# Reading a nanobody interface on a LytTR-type domain

The target is an HTH LytTR-type domain-containing protein from Bacteroidota: MRTHTNQMPNASKIAYPYLFEKCPPELADKPKYNVTIPTGDILFIEAQVNYSVIYQHHKPAKVFSITIKNLLPRLEAKANHFIRVHKAYIINIHYVAEYTNKFIILKSGKSIPISKRRWKEVNNALSTFGFYVKAA

The starting binder is a nanobody (VHH) of 116 residues: EVKLVESGGGLVQPGGSLRLSCAASGSISSFYLVGWYRQTPGKQRDLVADIFLLGFAYYGDSVKGRFTISRDNTKNTVYLQMNSLKPEDTAVYYCYGEKDYIIHYWGQGTQVTVSS

Numbering runs sequentially along each chain, without an antibody scheme. The site on the target includes a loop bearing H57 and H58, a loop bearing K107 and S108, and the largely hydrophobic side chains of L43, F44, Y55 and Y95.

At the start, binder Y37, D50 and Y96 hydrogen-bond to target H58. The binder's CDR2 lies against target Y95 and K107, while Y101 in CDR3 covers target L43, F44 and Y55.

All structures and effects here come from computational prediction, and none has been confirmed by experiment. Each mutant is made from, and compared with, the best sequence so far, called the working design. Mutations are always in the binder.

## 1. F52->W

Q: What does a larger ring in CDR2, F52->W, do?

A: It is expected to reduce affinity. W52 keeps the phenylalanine's contacts with target L43, H57, Y95, K107 and S108, and adds M8. But the binder shifts: its E98 gains a hydrogen bond to the backbone of target H58, while its Y58 stops packing against target H57 and bonding to K107. Those losses may outweigh the gains. The starting sequence remains the working design.

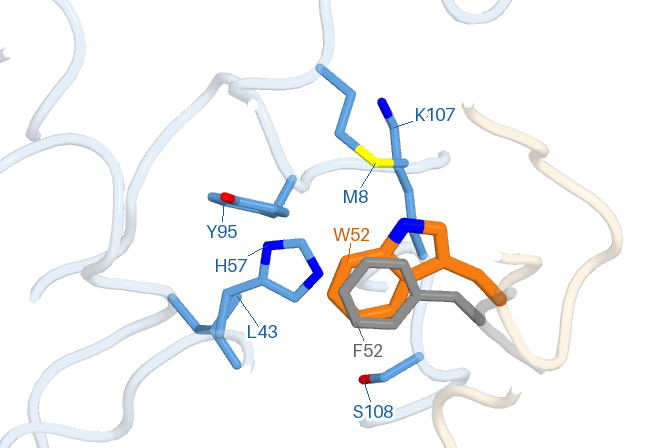
F52->W, with the old side chain gray, the new one orange, and target M8, L43, H57, Y95, K107 and S108 blue. Only one of the repeated predictions is pictured each time, with dashes for its possible hydrogen bonds; the text goes by what most predictions agree on, which may be fewer bonds.

## 2. L33->Q, D50->N, Y96->F

Q: How do L33->Q, D50->N and Y96->F, one in each CDR, fare together?

A: Predicted affinity falls sharply, and the mutant cannot be placed reliably on the target. Binder D50 had hydrogen-bonded to target H57 and H58, and binder Y96 to H58, while L33 only grazed these histidines. Losing the carboxylate and hydroxyl plausibly disrupts this polar network.

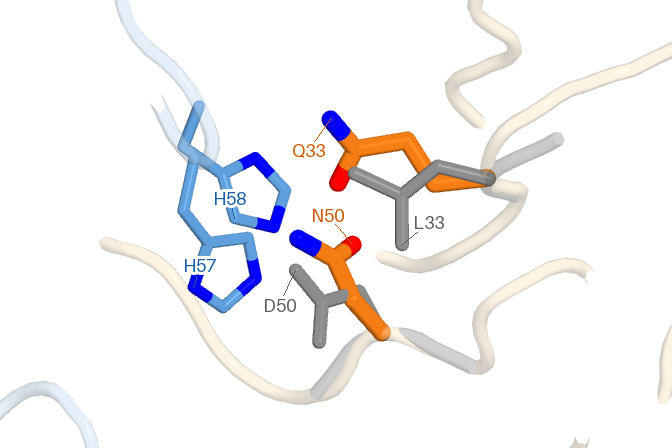
D50->N and L33->Q, overlaid on the working design's pose, beside target H57 and H58.

## 3. D50->T, L54->I, Y58->F

Q: Suppose CDR2 takes D50->T, L54->I and Y58->F. What follows?

A: A large loss of affinity is expected, with no dependable binding geometry. Threonine lacks the charge that faced the target histidines, and phenylalanine lacks the hydroxyl of Y58, which had hydrogen-bonded to target K107. Isoleucine branches near the main chain, where L54 made a backbone bond to that same lysine. Any of these could matter.

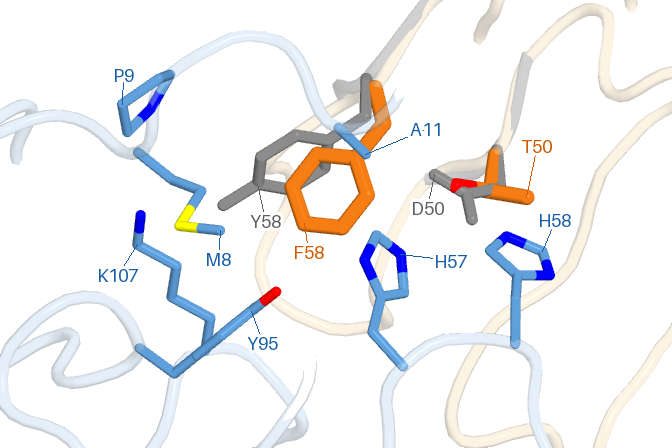
Y58->F and D50->T, superimposed on the working design's pose, with target M8, H57, H58, Y95 and K107.

## 4. L33->Y, D50->Q, L54->F

Q: What about larger side chains, L33->Y in CDR1 with D50->Q and L54->F in CDR2?

A: They are expected to reduce affinity greatly, and no convincing complex emerges. Binder L33 and D50 faced target H57 and H58, and binder L54 rested against target K107 and G109. Added bulk may crowd both loops, though the lost charge is another candidate.

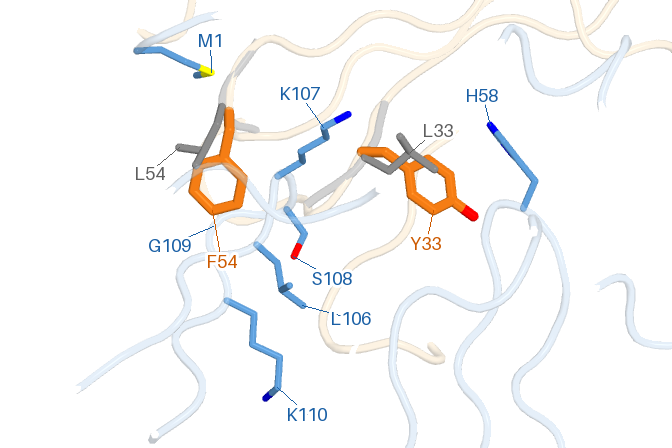
L54->F and L33->Y, laid over the working design's pose, near target H58, K107 and G109.

## 5. Y32->S, D50->W, Y101->W

Q: Where do Y32->S in CDR1, D50->W in CDR2 and Y101->W in CDR3 lead?

A: To much weaker predicted binding and an uncertain placement. Both tyrosines had touched target S108, with Y101 also hydrogen-bonding to it. Serine offers little packing surface, tryptophan at 101 has no hydroxyl, and tryptophan at 50 puts a bulky ring where a small acid met the target histidines. Their effects cannot be separated.

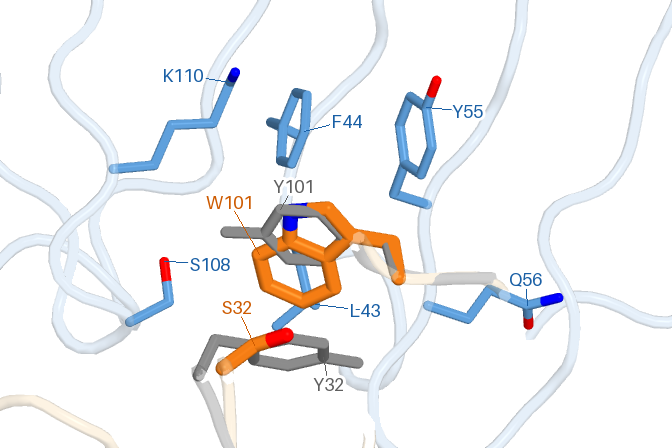
Y101->W and Y32->S, overlaid on the working design's pose, with target L43, F44, Y55, S108 and K110.

## 6. L54->R, Y59->E, Y101->W

Q: And new charges in CDR2, L54->R and Y59->E, combined with Y101->W?

A: Affinity is expected to drop steeply, and the binder finds no well-defined position. Arginine brings positive charge to where leucine lay against target K107, which may cause repulsion. Tryptophan may also fit target L43, F44 and Y55 less well than tyrosine. Binder Y59 had no consistent contact to lose.

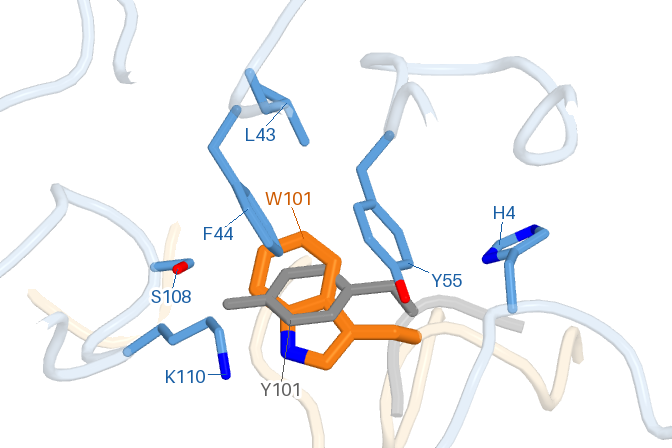
Y101->W among target L43, F44, Y55, S108 and K110.

## 7. D50->S, L54->Q, Y96->Q

Q: What comes of neutral polar residues, D50->S and L54->Q in CDR2 and Y96->Q in CDR3?

A: This set is expected to reduce affinity severely, leaving no trustworthy pose. Serine and glutamine can form hydrogen bonds, but may not meet target H58 as binder D50 and Y96 did. Position 54 also loses hydrophobic surface against target K107 and G109.

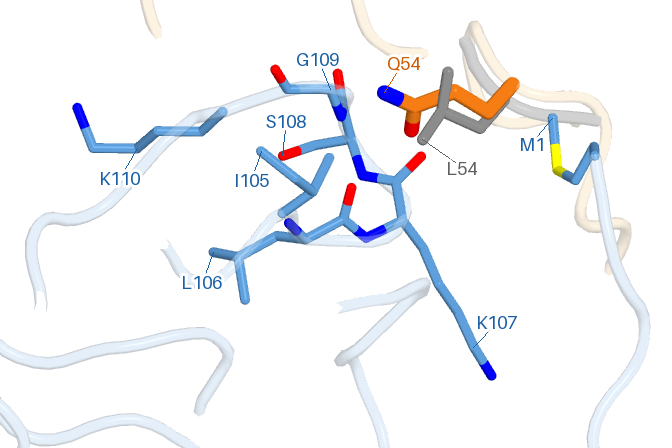
L54->Q, superimposed on the working design's pose, beside target residues I105 through K110.

## 8. F52->W, I102->Q, I103->G

Q: What happens when F52->W is joined by I102->Q and I103->G in CDR3?

A: The combination is expected to enhance affinity, and it becomes the working design. W52 lies against target Y95, K107 and S108, giving up the phenylalanine's contacts with L43 and H57. Neither isoleucine had a stable contact; Q102 now brushes target P60, and G103 still has none.

The binder moves. Its D50 loses the bonds to the target histidines and its L47 leaves H58. In exchange, binder L33 packs against H57, and binder E98 hydrogen-bonds to H57 and the H58 backbone. Since F52->W alone was unfavorable, the CDR3 pair makes the difference, perhaps by letting that loop adapt to the shifted pose.

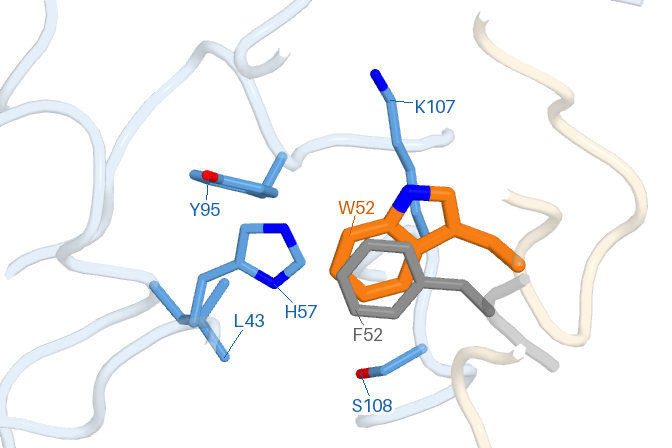
F52->W with target L43, H57, Y95, K107 and S108.

## 9. F56->L

Q: How does the new working design respond to F56->L in CDR2?

A: With a large fall in predicted affinity and no reliable docking. F56 had packed against target R2, A97 and K107. Leucine is also hydrophobic, so the ring's reach or flat face probably matters, as it can lie along the long side chains of arginine and lysine.

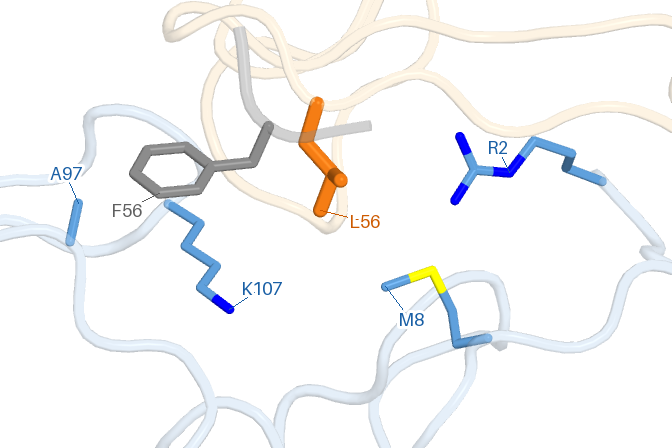
F56->L near target R2, M8, A97 and K107.

## 10. H104->D

Q: What does an acid in CDR3, H104->D, bring?

A: It is expected to enhance affinity, and is carried forward in the working design. Binder H104 only packed against target H58, whereas aspartate keeps that contact and adds a hydrogen bond. A carboxylate is a good acceptor for a histidine NH, which likely explains the gain.

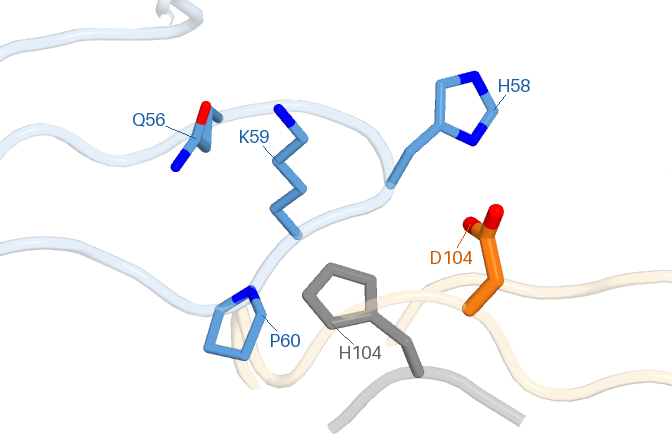
H104->D beside target Q56, H58, K59 and P60.

## 11. W52->F

Q: What if W52->F now restores the original CDR2 residue?

A: The reversal is expected to reduce affinity greatly. Phenylalanine keeps target H57, Y95, K107 and S108 and adds L43, but the pose shifts. Binder L47 and D50 recover their histidine contacts, while binder E98 loses target H57 and binder Y101 loses target L43. With this CDR3, tryptophan seems to support the more favorable arrangement, so it stays.

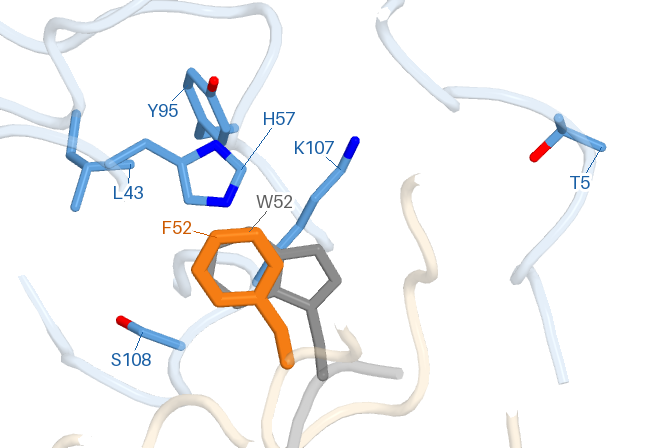
W52->F among target L43, H57, Y95, K107 and S108.

## 12. L53->I, Y59->F, Y101->F

Q: How do L53->I and Y59->F in CDR2 fare with Y101->F in CDR3?

A: Modelled binding is far weaker, with no clear placement. In the working design, L53 touches target S108 and binder Y59 has no lasting contact. Y101 covers target L43, F44 and Y55 and shares a backbone hydrogen bond with A61. Phenylalanine could in principle do the same, so the contacts do not readily explain so large a loss.

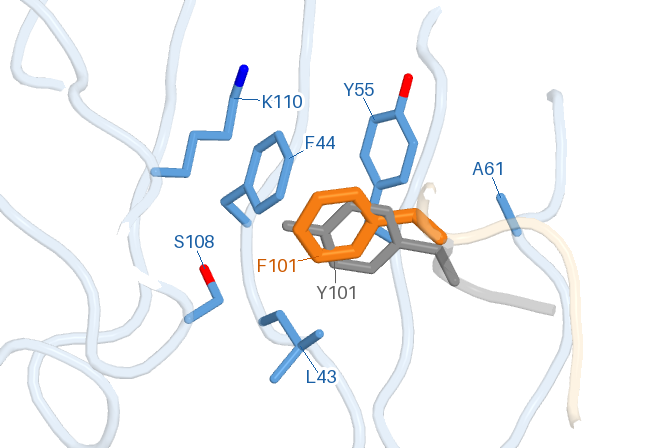
Y101->F with target L43, F44, Y55 and A61.

## 13. W52->E, Y58->W, G103->Y

Q: What is the effect of W52->E and Y58->W in CDR2, plus G103->Y in CDR3?

A: They are expected to reduce affinity sharply, and no credible complex forms. Glutamate removes the broad ring that met target H57, Y95, K107 and S108. The other mutations add bulk where Y58 touched target Q7 and where G103 skimmed target H58, K59 and P60. Lost packing and crowding are both plausible.

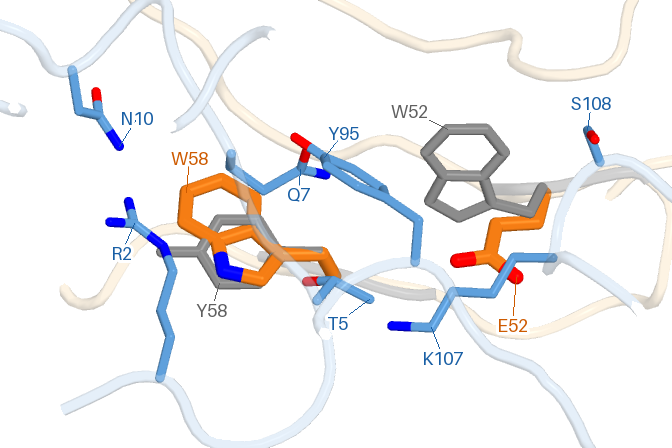
W52->E and Y58->W, overlaid on the working design's pose, with target Q7, Y95, K107 and S108.

## 14. E98->T

Q: What does E98->T, alone in CDR3, change?

A: Expected affinity falls a long way. Glutamate packed against target H57 and hydrogen-bonded to it, while threonine merely grazes H58. Binder framework residue Y37 also loses its bond to H58. The glutamate's length, charge or both appear to help hold the histidine loop.

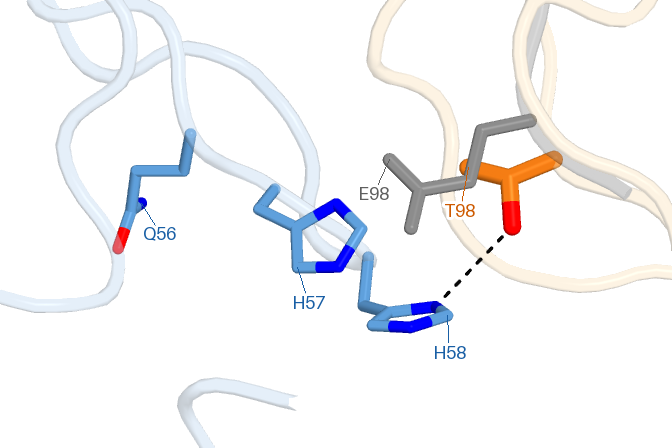
E98->T beside target Q56, H57 and H58.

## 15. W52->Y, Y59->F, D104->L

Q: Suppose W52->Y and Y59->F in CDR2 accompany D104->L in CDR3. What then?

A: Much lower affinity is predicted, and the binding mode is unresolved. Leucine's side chain cannot replace the aspartate's hydrogen bond to target H58, and tyrosine offers target Y95 and K107 a smaller ring. Binder Y59 had no regular partner, though no single mutation can be blamed here.

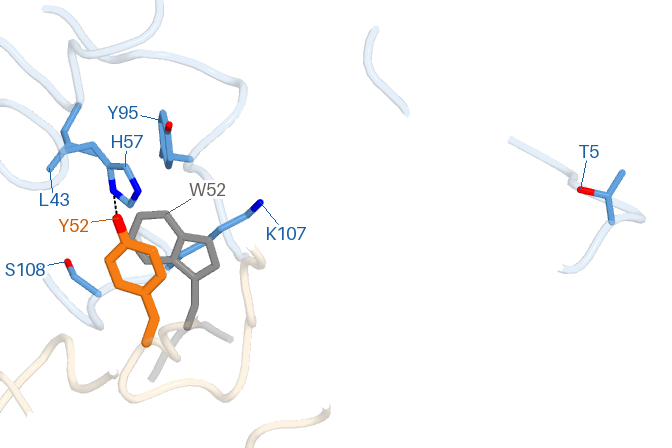
W52->Y near target H57, Y95, K107 and S108.

## 16. W52->Y

Q: And W52->Y by itself?

A: Even alone, it is expected to reduce affinity greatly, with no dependable pose. Tyrosine may fail to span target H57, Y95, K107 and S108 as tryptophan does, or may bury its hydroxyl unfavorably. Together with mutant 11, this suggests that being aromatic is not enough in this background.

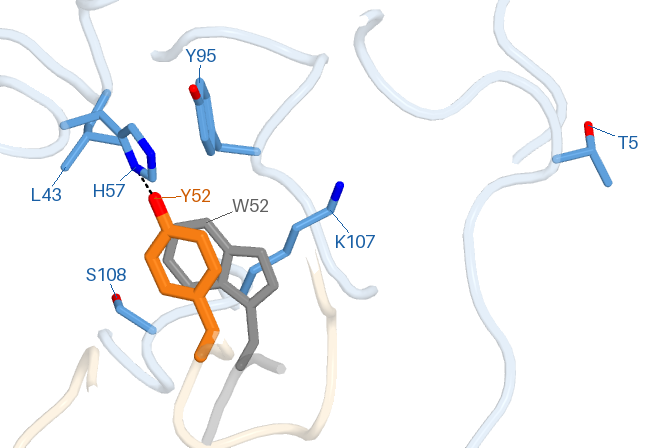
W52->Y with target T5, L43, H57, Y95, K107 and S108.

## 17. F56->L

Q: With D104 now in the binder, how does F56->L fare?

A: Again a large loss of affinity is expected, and the binder cannot be positioned with confidence. Here F56 had rested on target A97 and K107. The same result in both backgrounds strengthens the inference that leucine cannot stand in for this ring.

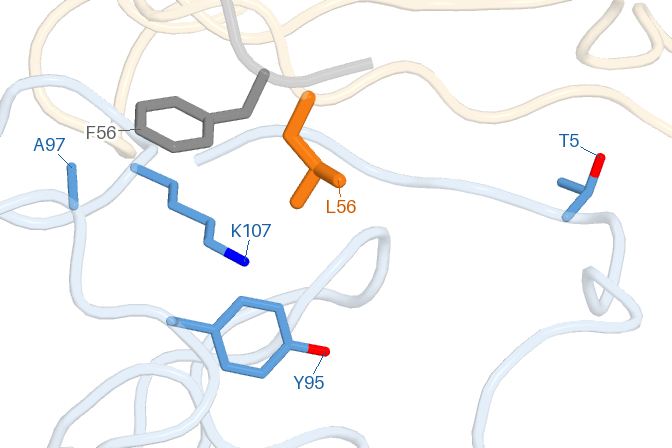
F56->L beside target T5, Y95, A97 and K107.

## 18. Y32->H, Y58->R, Y59->L

Q: What results from Y32->H in CDR1 with Y58->R and Y59->L in CDR2?

A: The trio is expected to reduce affinity markedly. H32 retains the contact with target S108, and L59, like the tyrosine before it, has no steady partner. R58 trades packing on target Q7 for glancing contact with A11 and H57. The binder shifts and its Y101 loses the backbone bond to target A61, so part of the cost may arise away from the mutations.

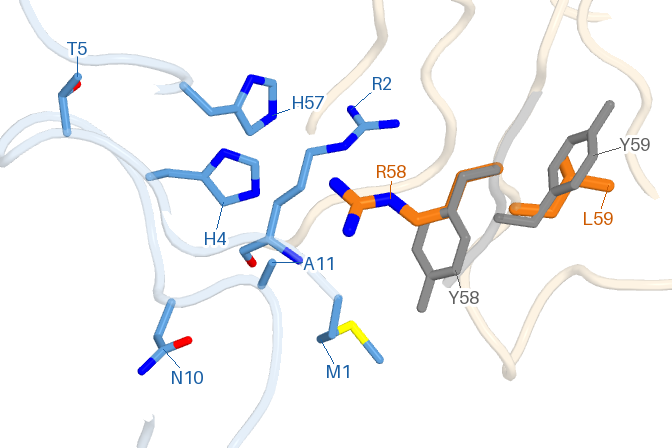
Y58->R and Y59->L with target T5, N10, A11 and H57.

## What this target wants

The best design is mutant 10, carrying F52->W, I102->Q, I103->G and H104->D: EVKLVESGGGLVQPGGSLRLSCAASGSISSFYLVGWYRQTPGKQRDLVADIWLLGFAYYGDSVKGRFTISRDNTKNTVYLQMNSLKPEDTAVYYCYGEKDYQGDYWGQGTQVTVSS

Its predicted binding is far better than that of the starting sequence, although confidence in the modelled interface is only moderate.

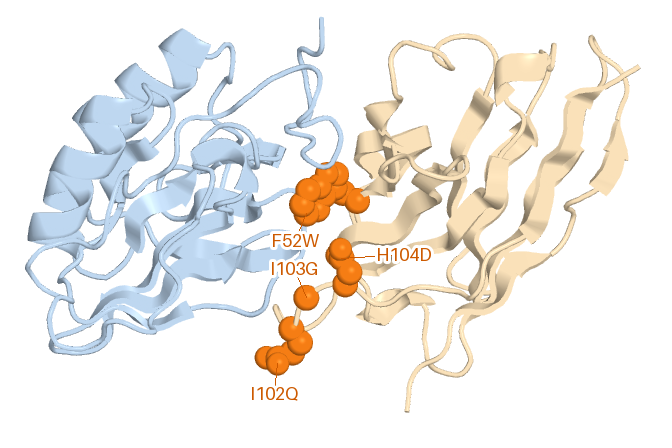
The final complex, with the target pale blue, the binder pale orange and the side chains changed from the start as orange spheres.

Around target H57 and H58, the predictions favor acidic hydrogen-bond partners: binder E98 and D104, each supported by a single mutation. Binder Y37 and Y96 complete the surroundings of H58. Every mutant that replaced D50 fared poorly, but that change was never isolated, and the best design does without its hydrogen bonds.

Around target Y95, A97, K107 and S108, they favor large rings: F56 and W52 of the binder, the latter only once Q102 and G103 are present. Binder L54 adds a backbone bond to target K107, while binder Y101 covers target L43, F44 and Y55 and bonds to A61. Neither was mutated alone, so their side-chain needs are less certain.

The predictions argue against leucine at 56, threonine at 98 and, with the final CDR3, a smaller ring at 52. They also favor judging CDR2 and CDR3 together, since the preferred residue at 52 changes with the sequence of the other loop.